# Fitting a nanobody to a SpoVT-AbrB domain protein

How can one binder suit both a greasy patch and an acidic rim? This site on a SpoVT-AbrB domain-containing protein from Halobacteria sets valines and a phenylalanine near aspartate and glutamate side chains. All effects on binding here come from structure prediction, not from the bench.

The target: MASHGMDRRTISRRGQLTVPESLESDSIVTVDEPAVWGTHEDGTVAVLSRTRDVIDTHPELTVAGTSVPDATGTVAVPVPVFETVAGIEPRATVVFVSTQALRARGAVAVVSEQQFAGESKPVTSLARLEQVDGS

The starting nanobody: DVQLVESGGGVVQPGGSLRLSCVASGYISDFLLIGWYRQAPGKEREKVAHIGIYGGTYYADSAKGRFTISRDESKNTVYLQMNSLRPEDTAAYYCRAISLDDFTVYWGQGTLVTVSS

Folding the sequences together gives this model.
């Protein structure tokens, strides 16, 4: 099992979200610089990206707004994300889902814990999510 | 290049059961979610259920308590177990997946379920 298990964060009652440190170390977000939110046409997936380009180049995605991380890595989630993405709302827990390909583009998927992770059970296959781009 | 192939549809009496299968080719571990939609004649396609990349499940209200979505250990196949079937469950059932790497939506060609007395 990979040591980078599931990244979970709870949205505050005021709609704020402290992102995992991995997003900064992977250059997906940078303190005091805008990060871009997108929403997927499915209505259950959000995307957080360093640049608008990732969202603009995928027809399944729509720009939902921007937010600027503070020194603690805390962002305000744009209202369109709450309005569009099922299961993402104040007090909800979200999961940050990444692959090597997404990290290379400076992006991460943000999804509802309840819809995508279920109950807290051992995850037996996380390592296979990262095996796609061997040499 | 991902392809989704459904099977398991058929004709069943009210109260009966069917198990639908969706077999994915390619890199099924790359799906953020995979699940089922259905479309009855003259109606819009609607979501029935999905299973997320880490095993979380979603069910539409019409499916809760009667349908169960699951994924086999190989991650090549997703199942929809449909119990207590009703005439209003009659529809073409489509497998649908979202690629994790590029957010592309993939659809299968569908399998027909008919619930009739």
């Amino acid at each position: 099992m990979a040591s980078h298990g599931m990244d979970r964060r709870t949205i505050s009652r005021r709609g704020q979200l402290t992102v995992p440190e991995s997003l900064e170390s992977d250059s997906i977000v940078t303190v005091d610089e805008p990060a871009v939110w997108g929403t997927h046409e499915d209505g259950t997936v959000a995307v957080l990206s360093r640049t608008r380009d990732v969202i603009d180049t995928h027809p399944e995605l729509t720009v939902a707004g921007t937010s600027v991380p503070d020194a603690t890595g805390t962002v305000a989630v744009p209202v369109p994300v709450f309005e569009t993405v099922a299961g993402i709302e104040p007090r909800a827990t979200v999961v940050f889902v990444s692959t090597q390909a997404l990290r290379a583009r400076g992006a991460v998927a943000v999804v509802s814990e309840q819809q995508f992770a279920g109950e807290s059970k051992p995850v037996t296959s996380l390592a296979r999510l990262e095996q796609v781009d061997g040499s | 290049d991902v392809q989704l192939v459904e099977s398991g549809g058929g004709v069943v009496q009210p109260g009966g059961s069917l198990r639908l299968s969706c077999v994915a080719s390619g890199y099924i571990s790359d799906f953020l979610l995979i699940g089922w939609y259905r479309q009855a004649p003259g109606k819009e396609r609607e979501k029935v259920a999905h299973i997320g990349i880490y095993g979380g499940t979603y069910y539409a209200d019409s499916a809760k308590g009667r349908f169960t979505i699951s994924r086999d250990e190989s991650k090549n196949t997703v199942y929809l177990q449909m119990n207590s079937l009703r005439p209003e469950d009659t529809a073409a059932y489509y497998c649908r997946a979202i690629s994790l790497d590029d957010f592309t939506v993939y659809w299968g060609q569908g399998t027909l379920v008919t619930v009739s007395s």

Mutations are always in the binder, which is numbered sequentially rather than by an antibody scheme.

## CDR3 and the polar rim

Is there any binding benefit from Ser29→Asn + Asp101→Leu?

None: the pair is a large predicted liability, with no reliable pose. Ser29 has no steady contact, but Asp101 hydrogen-bonds to the target's Thr99. Leucine's side chain cannot, which may explain the loss.

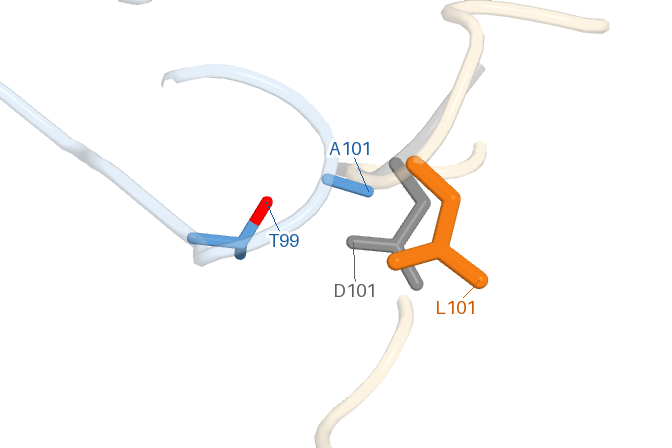
Asp101→Leu near target Thr99 and Ala101, with the old side chain gray, the new orange and the target blue. In every panel, a dashed line is a polar contact in that particular model; the discussion ignores those that don't recur across predictions.

What happens to affinity when Tyr58→Phe + Val105→Thr is introduced?

Predicted affinity rises, and this becomes the working design. Phe58 keeps the contact with target Gln115 and adds Thr44. Where valine only grazes the rim, the similarly sized Thr105 hydrogen-bonds to target Glu60, a plausible source of the gain.

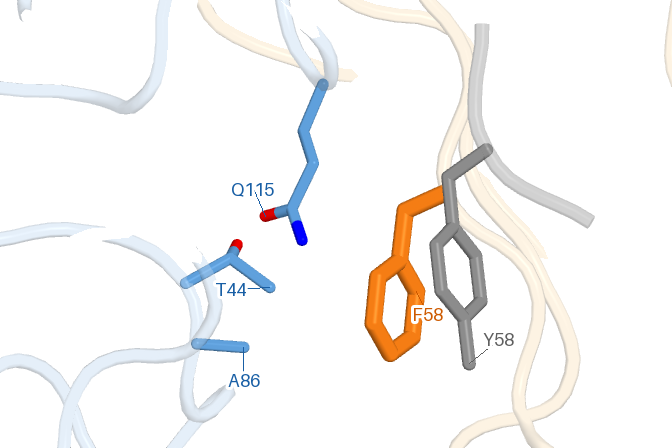
Tyr58→Phe near target Thr44 and Gln115.

## CDR2 and its neighbors

Does Asp30→Ile + Tyr54→Leu + Thr57→Ser + Thr104→Val leave affinity intact?

No, modelled affinity drops. Ile30 finds target Thr99, but the pose shifts. Positions 54 and 57 lose their backbone hydrogen bonds to target Phe116 and Gln115, which new packing apparently cannot replace.

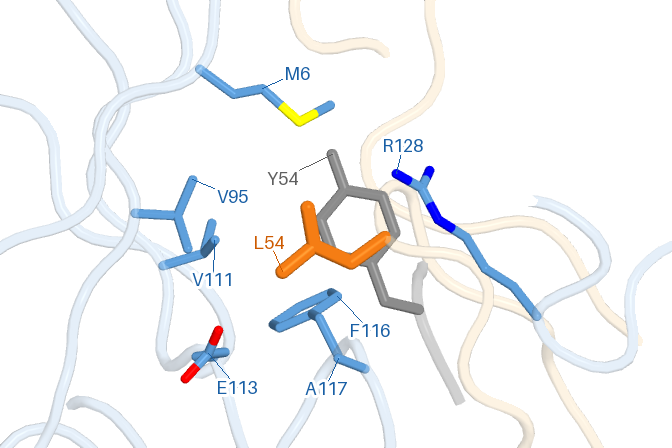
Tyr54→Leu near target Met6, Val95 and Phe116.

Does binding benefit from Gly55→Glu + Gly56→Ser?

No, the predicted cost is large, and no dependable pose emerges. Both glycines form backbone hydrogen bonds with target Phe116. Glycine permits bends that other residues resist, and this loop may need them.

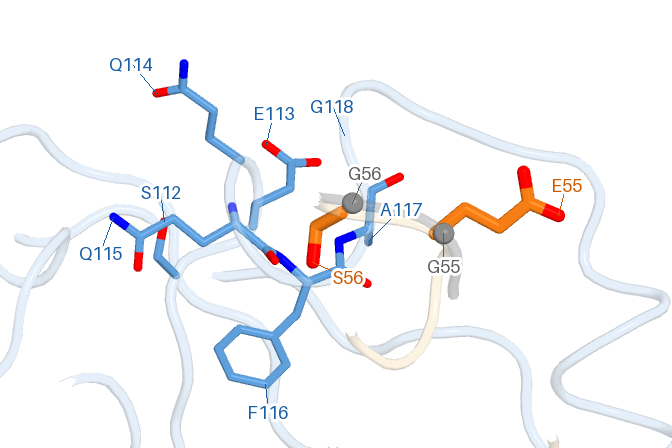
Gly55→Glu + Gly56→Ser overlaid on the earlier pose, near target Gln115 and Phe116.

How does affinity respond to Phe58→Tyr + Arg96→Gln?

It rises in the model, and both mutations enter the working design. Tyr58 touches the same target residues as phenylalanine. Gln96 trades arginine's salt bridges with target Glu41 and Glu60 for a hydrogen bond to Asp42, so an acidic rim evidently need not be met with a positive charge here.

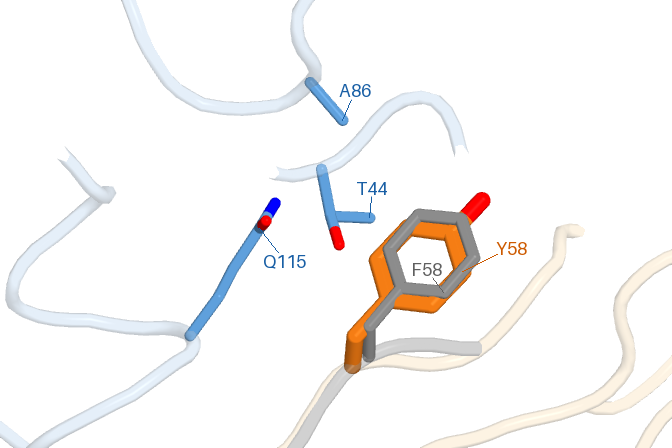
Phe58→Tyr near target Thr44 and Gln115.

## Around the target's Phe116

Is affinity preserved with Leu32→Val + Tyr54→Phe?

No, predicted affinity drops steeply and the pose moves. Leu32 spans target Val45, Val97 and Phe116, while the shorter valine reaches only Val45. Phe54 still packs against the patch but lacks the backbone bond to Phe116. Either loss could matter.

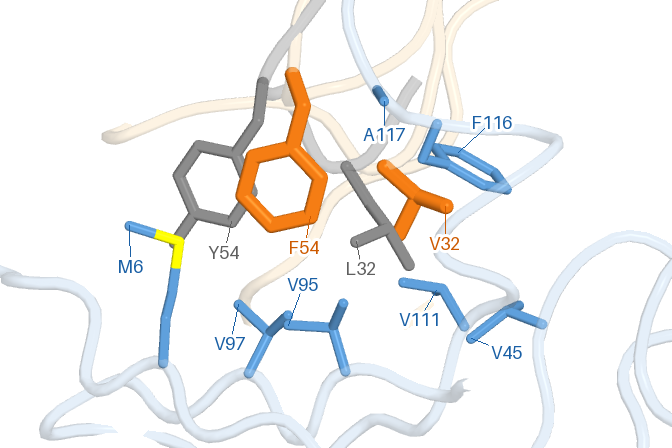
Leu32→Val + Tyr54→Phe near target Val45, Val97 and Phe116.

Is anything gained from Leu33→Gln + Thr104→Asn?

No, this is a major computed liability, without a credible pose. Thr104 only brushes the target, whereas Leu33 rests against its Phe116. A polar amide beside that ring is the likelier problem.

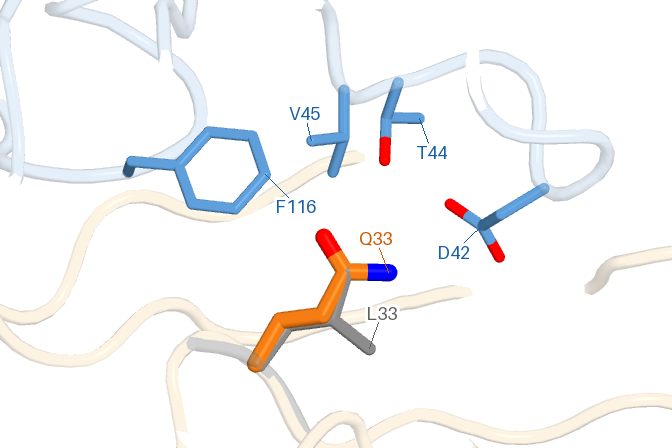
Leu33→Gln overlaid on the earlier pose, near target Val45 and Phe116.

What does Tyr54→Gln + Phe103→Tyr do to affinity?

Predicted affinity falls sharply, and the model cannot place the binder confidently. Tyr54 lies against target Val95, Ala117 and Leu126, and Phe103 against Val47, Leu102 and Ala109. Both mutations put polar groups among nonpolar neighbors, probably at a cost.

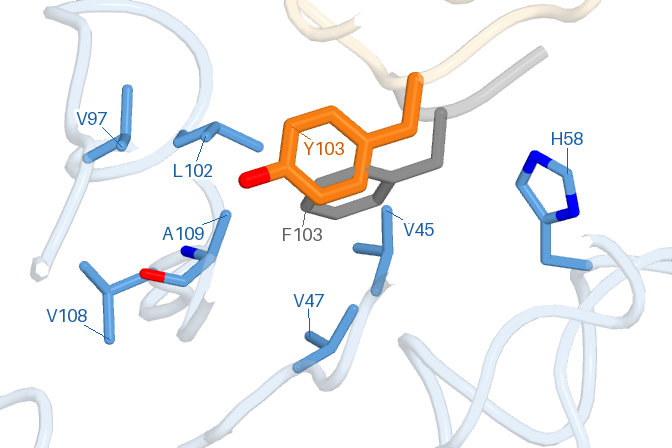
Phe103→Tyr overlaid on the earlier pose, near target Val47, Leu102 and Ala109.

Does affinity survive Gly55→Tyr + Gly56→Lys?

No, it plunges in the prediction, leaving no reliable pose. Bulky residues fare no better than glutamate and serine, suggesting that the backbone pairing with target Phe116 needs at least one of these glycines.

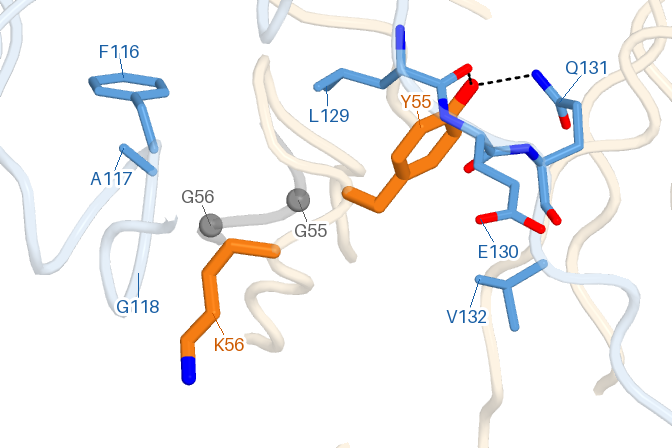
Gly55→Tyr + Gly56→Lys near target Phe116, Ala117 and Gly118.

Is there a benefit from Gly52→Asn + Ile53→Asn + Gly55→Lys + Leu100→Ser?

None, and the modelled penalty is large. Asn52 meets target Phe116, and Ser100 swaps packing on target Thr99 for a backbone bond. However, binder residues 33, 50 and 55 all lose hold of Phe116, which probably outweighs those additions.

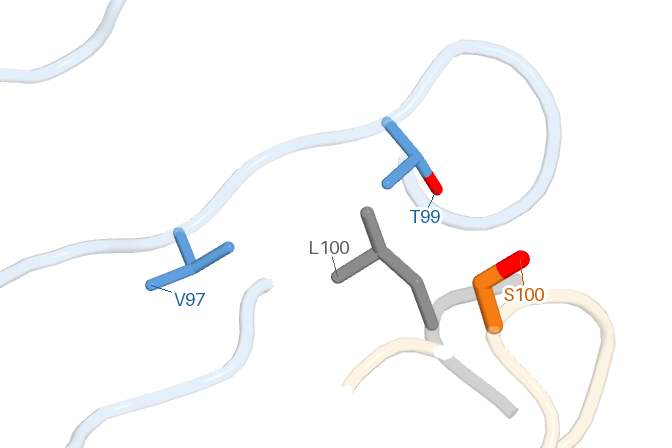
Leu100→Ser near target Val97 and Thr99.

Where does affinity go with His50→Met + Gly52→Leu?

Far down, by prediction. His50 packs against target Thr44 and Phe116 and hydrogen-bonds to Gln115's backbone, whereas methionine merely skims Phe116. Leu52 reaches target Val111 and Phe116, but the pose shifts, perhaps to accommodate its bulk.

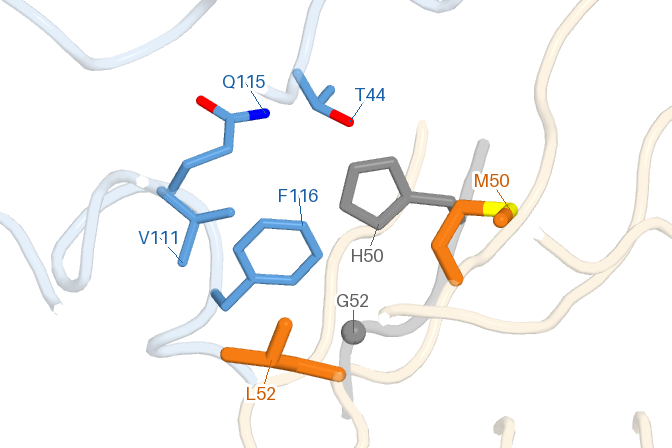
His50→Met + Gly52→Leu near target Thr44, Val111 and Phe116.

Does Gly52→Lys + Asp102→Leu keep affinity intact?

No, computed affinity collapses, with no trustworthy pose. Lysine may crowd the space where Gly52 approaches target Gln115 and Phe116. Asp102 bonds to target His58 through its backbone, so contacts say little about that mutation.

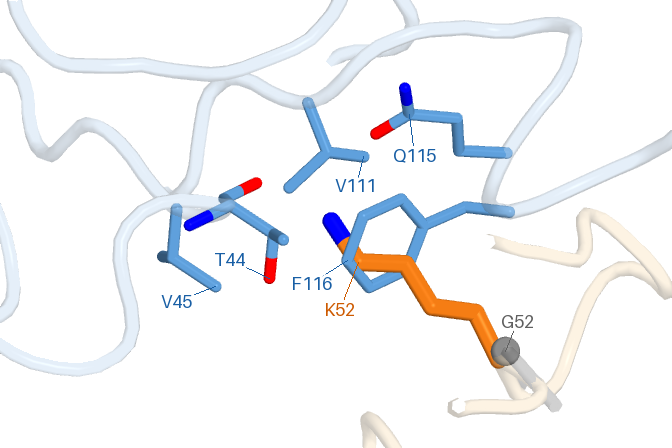
Gly52→Lys overlaid on the earlier pose, near target Gln115 and Phe116.

## CDR3 and the target's Thr99

Does Ile53→Leu + Gln96→Arg + Leu100→Ser + Asp102→Ser help binding?

No, it is a large predicted liability. Arg96 forms salt bridges with target Glu41 and Asp42, and Ser102 keeps the backbone bond to His58. Ser100 loosens its contact with target Thr99, and Thr105 loses a backbone bond to Glu60. These modest changes do not explain so large a drop.

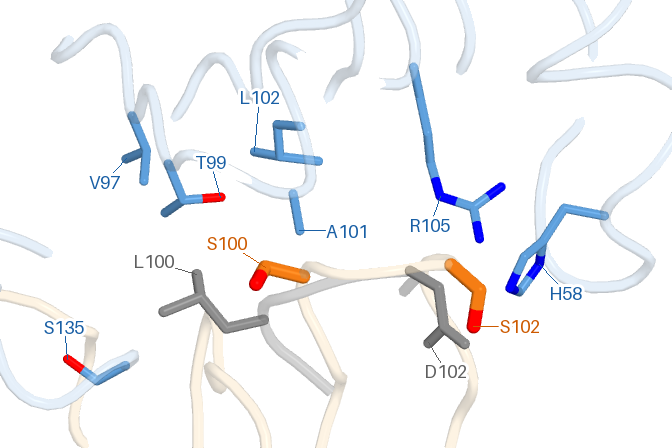
Leu100→Ser + Asp102→Ser near target His58, Thr99 and Leu102.

What happens to affinity with Leu32→Met + Asp101→Glu?

It falls steeply in the model, and the pose shifts. Met32 keeps none of leucine's steady contacts, and Glu101 touches target Thr99 without the hydrogen bond. Shape and reach seem to matter even when the chemistry is similar.

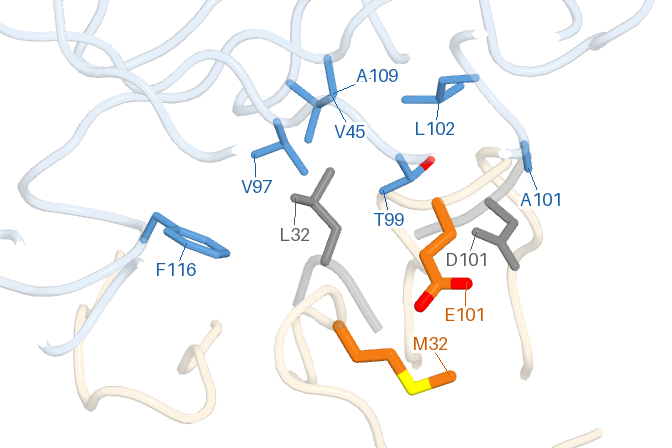
Leu32→Met + Asp101→Glu near target Val45, Val97 and Thr99.

Does Ser99→Thr + Leu100→Ala + Phe103→Leu + Thr104→Lys leave affinity intact?

Predicted affinity actually increases, and all four mutations are kept. Leu103 packs less widely than phenylalanine but retains target Leu102 and the backbone bond to His40, adding another to His58. Binder positions 99, 100 and 104 make little or no contact, while Ile53 settles against target Val97. A better-seated loop is plausible, though no single mutation can be credited.

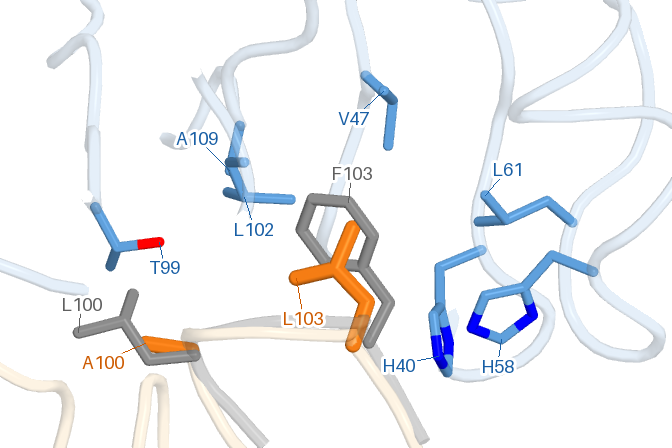
Leu100→Ala + Phe103→Leu near target His40, His58 and Leu102.

## The whole interface

The last variant is the best overall, with a confidently modelled interface and far stronger predicted binding than the start.

Its sequence: DVQLVESGGGVVQPGGSLRLSCVASGYISDFLLIGWYRQAPGKEREKVAHIGIYGGTYYADSAKGRFTISRDESKNTVYLQMNSLRPEDTAAYYCQAITADDLKTYWGQGTLVTVSS

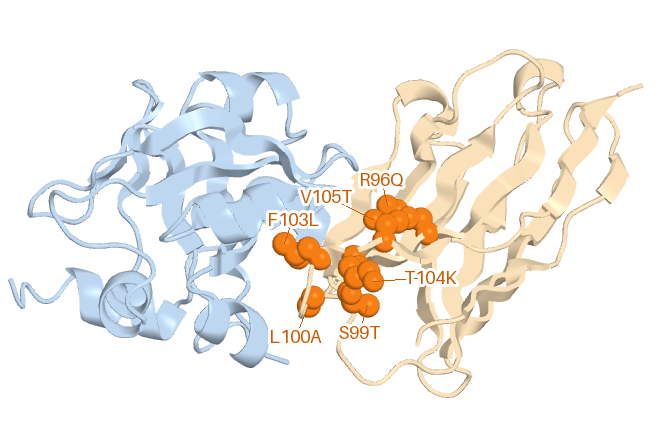
The final complex, with the target pale blue, the binder pale orange and side chains that differ from the start as orange spheres.

What does this target want from a binder?

The predictions favor nonpolar cover for its Val45, Val95, Val97 and Phe116, supplied by binder Leu32, Leu33, Ile53 and Tyr54. They also favor His50 and a glycine-rich CDR2, with residues 54 to 57 bonding to the backbone of target Gln115 and Phe116.

At the rim, they favor well-placed polar groups: binder Tyr37, Lys47 and Gln96 for target Asp42, Asp101 for Thr99, and Thr105 for Glu60. Binder position 103 suits a nonpolar side chain, while 58 accepts tyrosine or phenylalanine.

Because mutations always come in groups, these preferences are inferences. The predictions argue against adding side chains at Gly52, Gly55 or Gly56, making the nonpolar contacts polar, or assuming that similar residues can stand in for Leu32, Tyr54 or Asp101.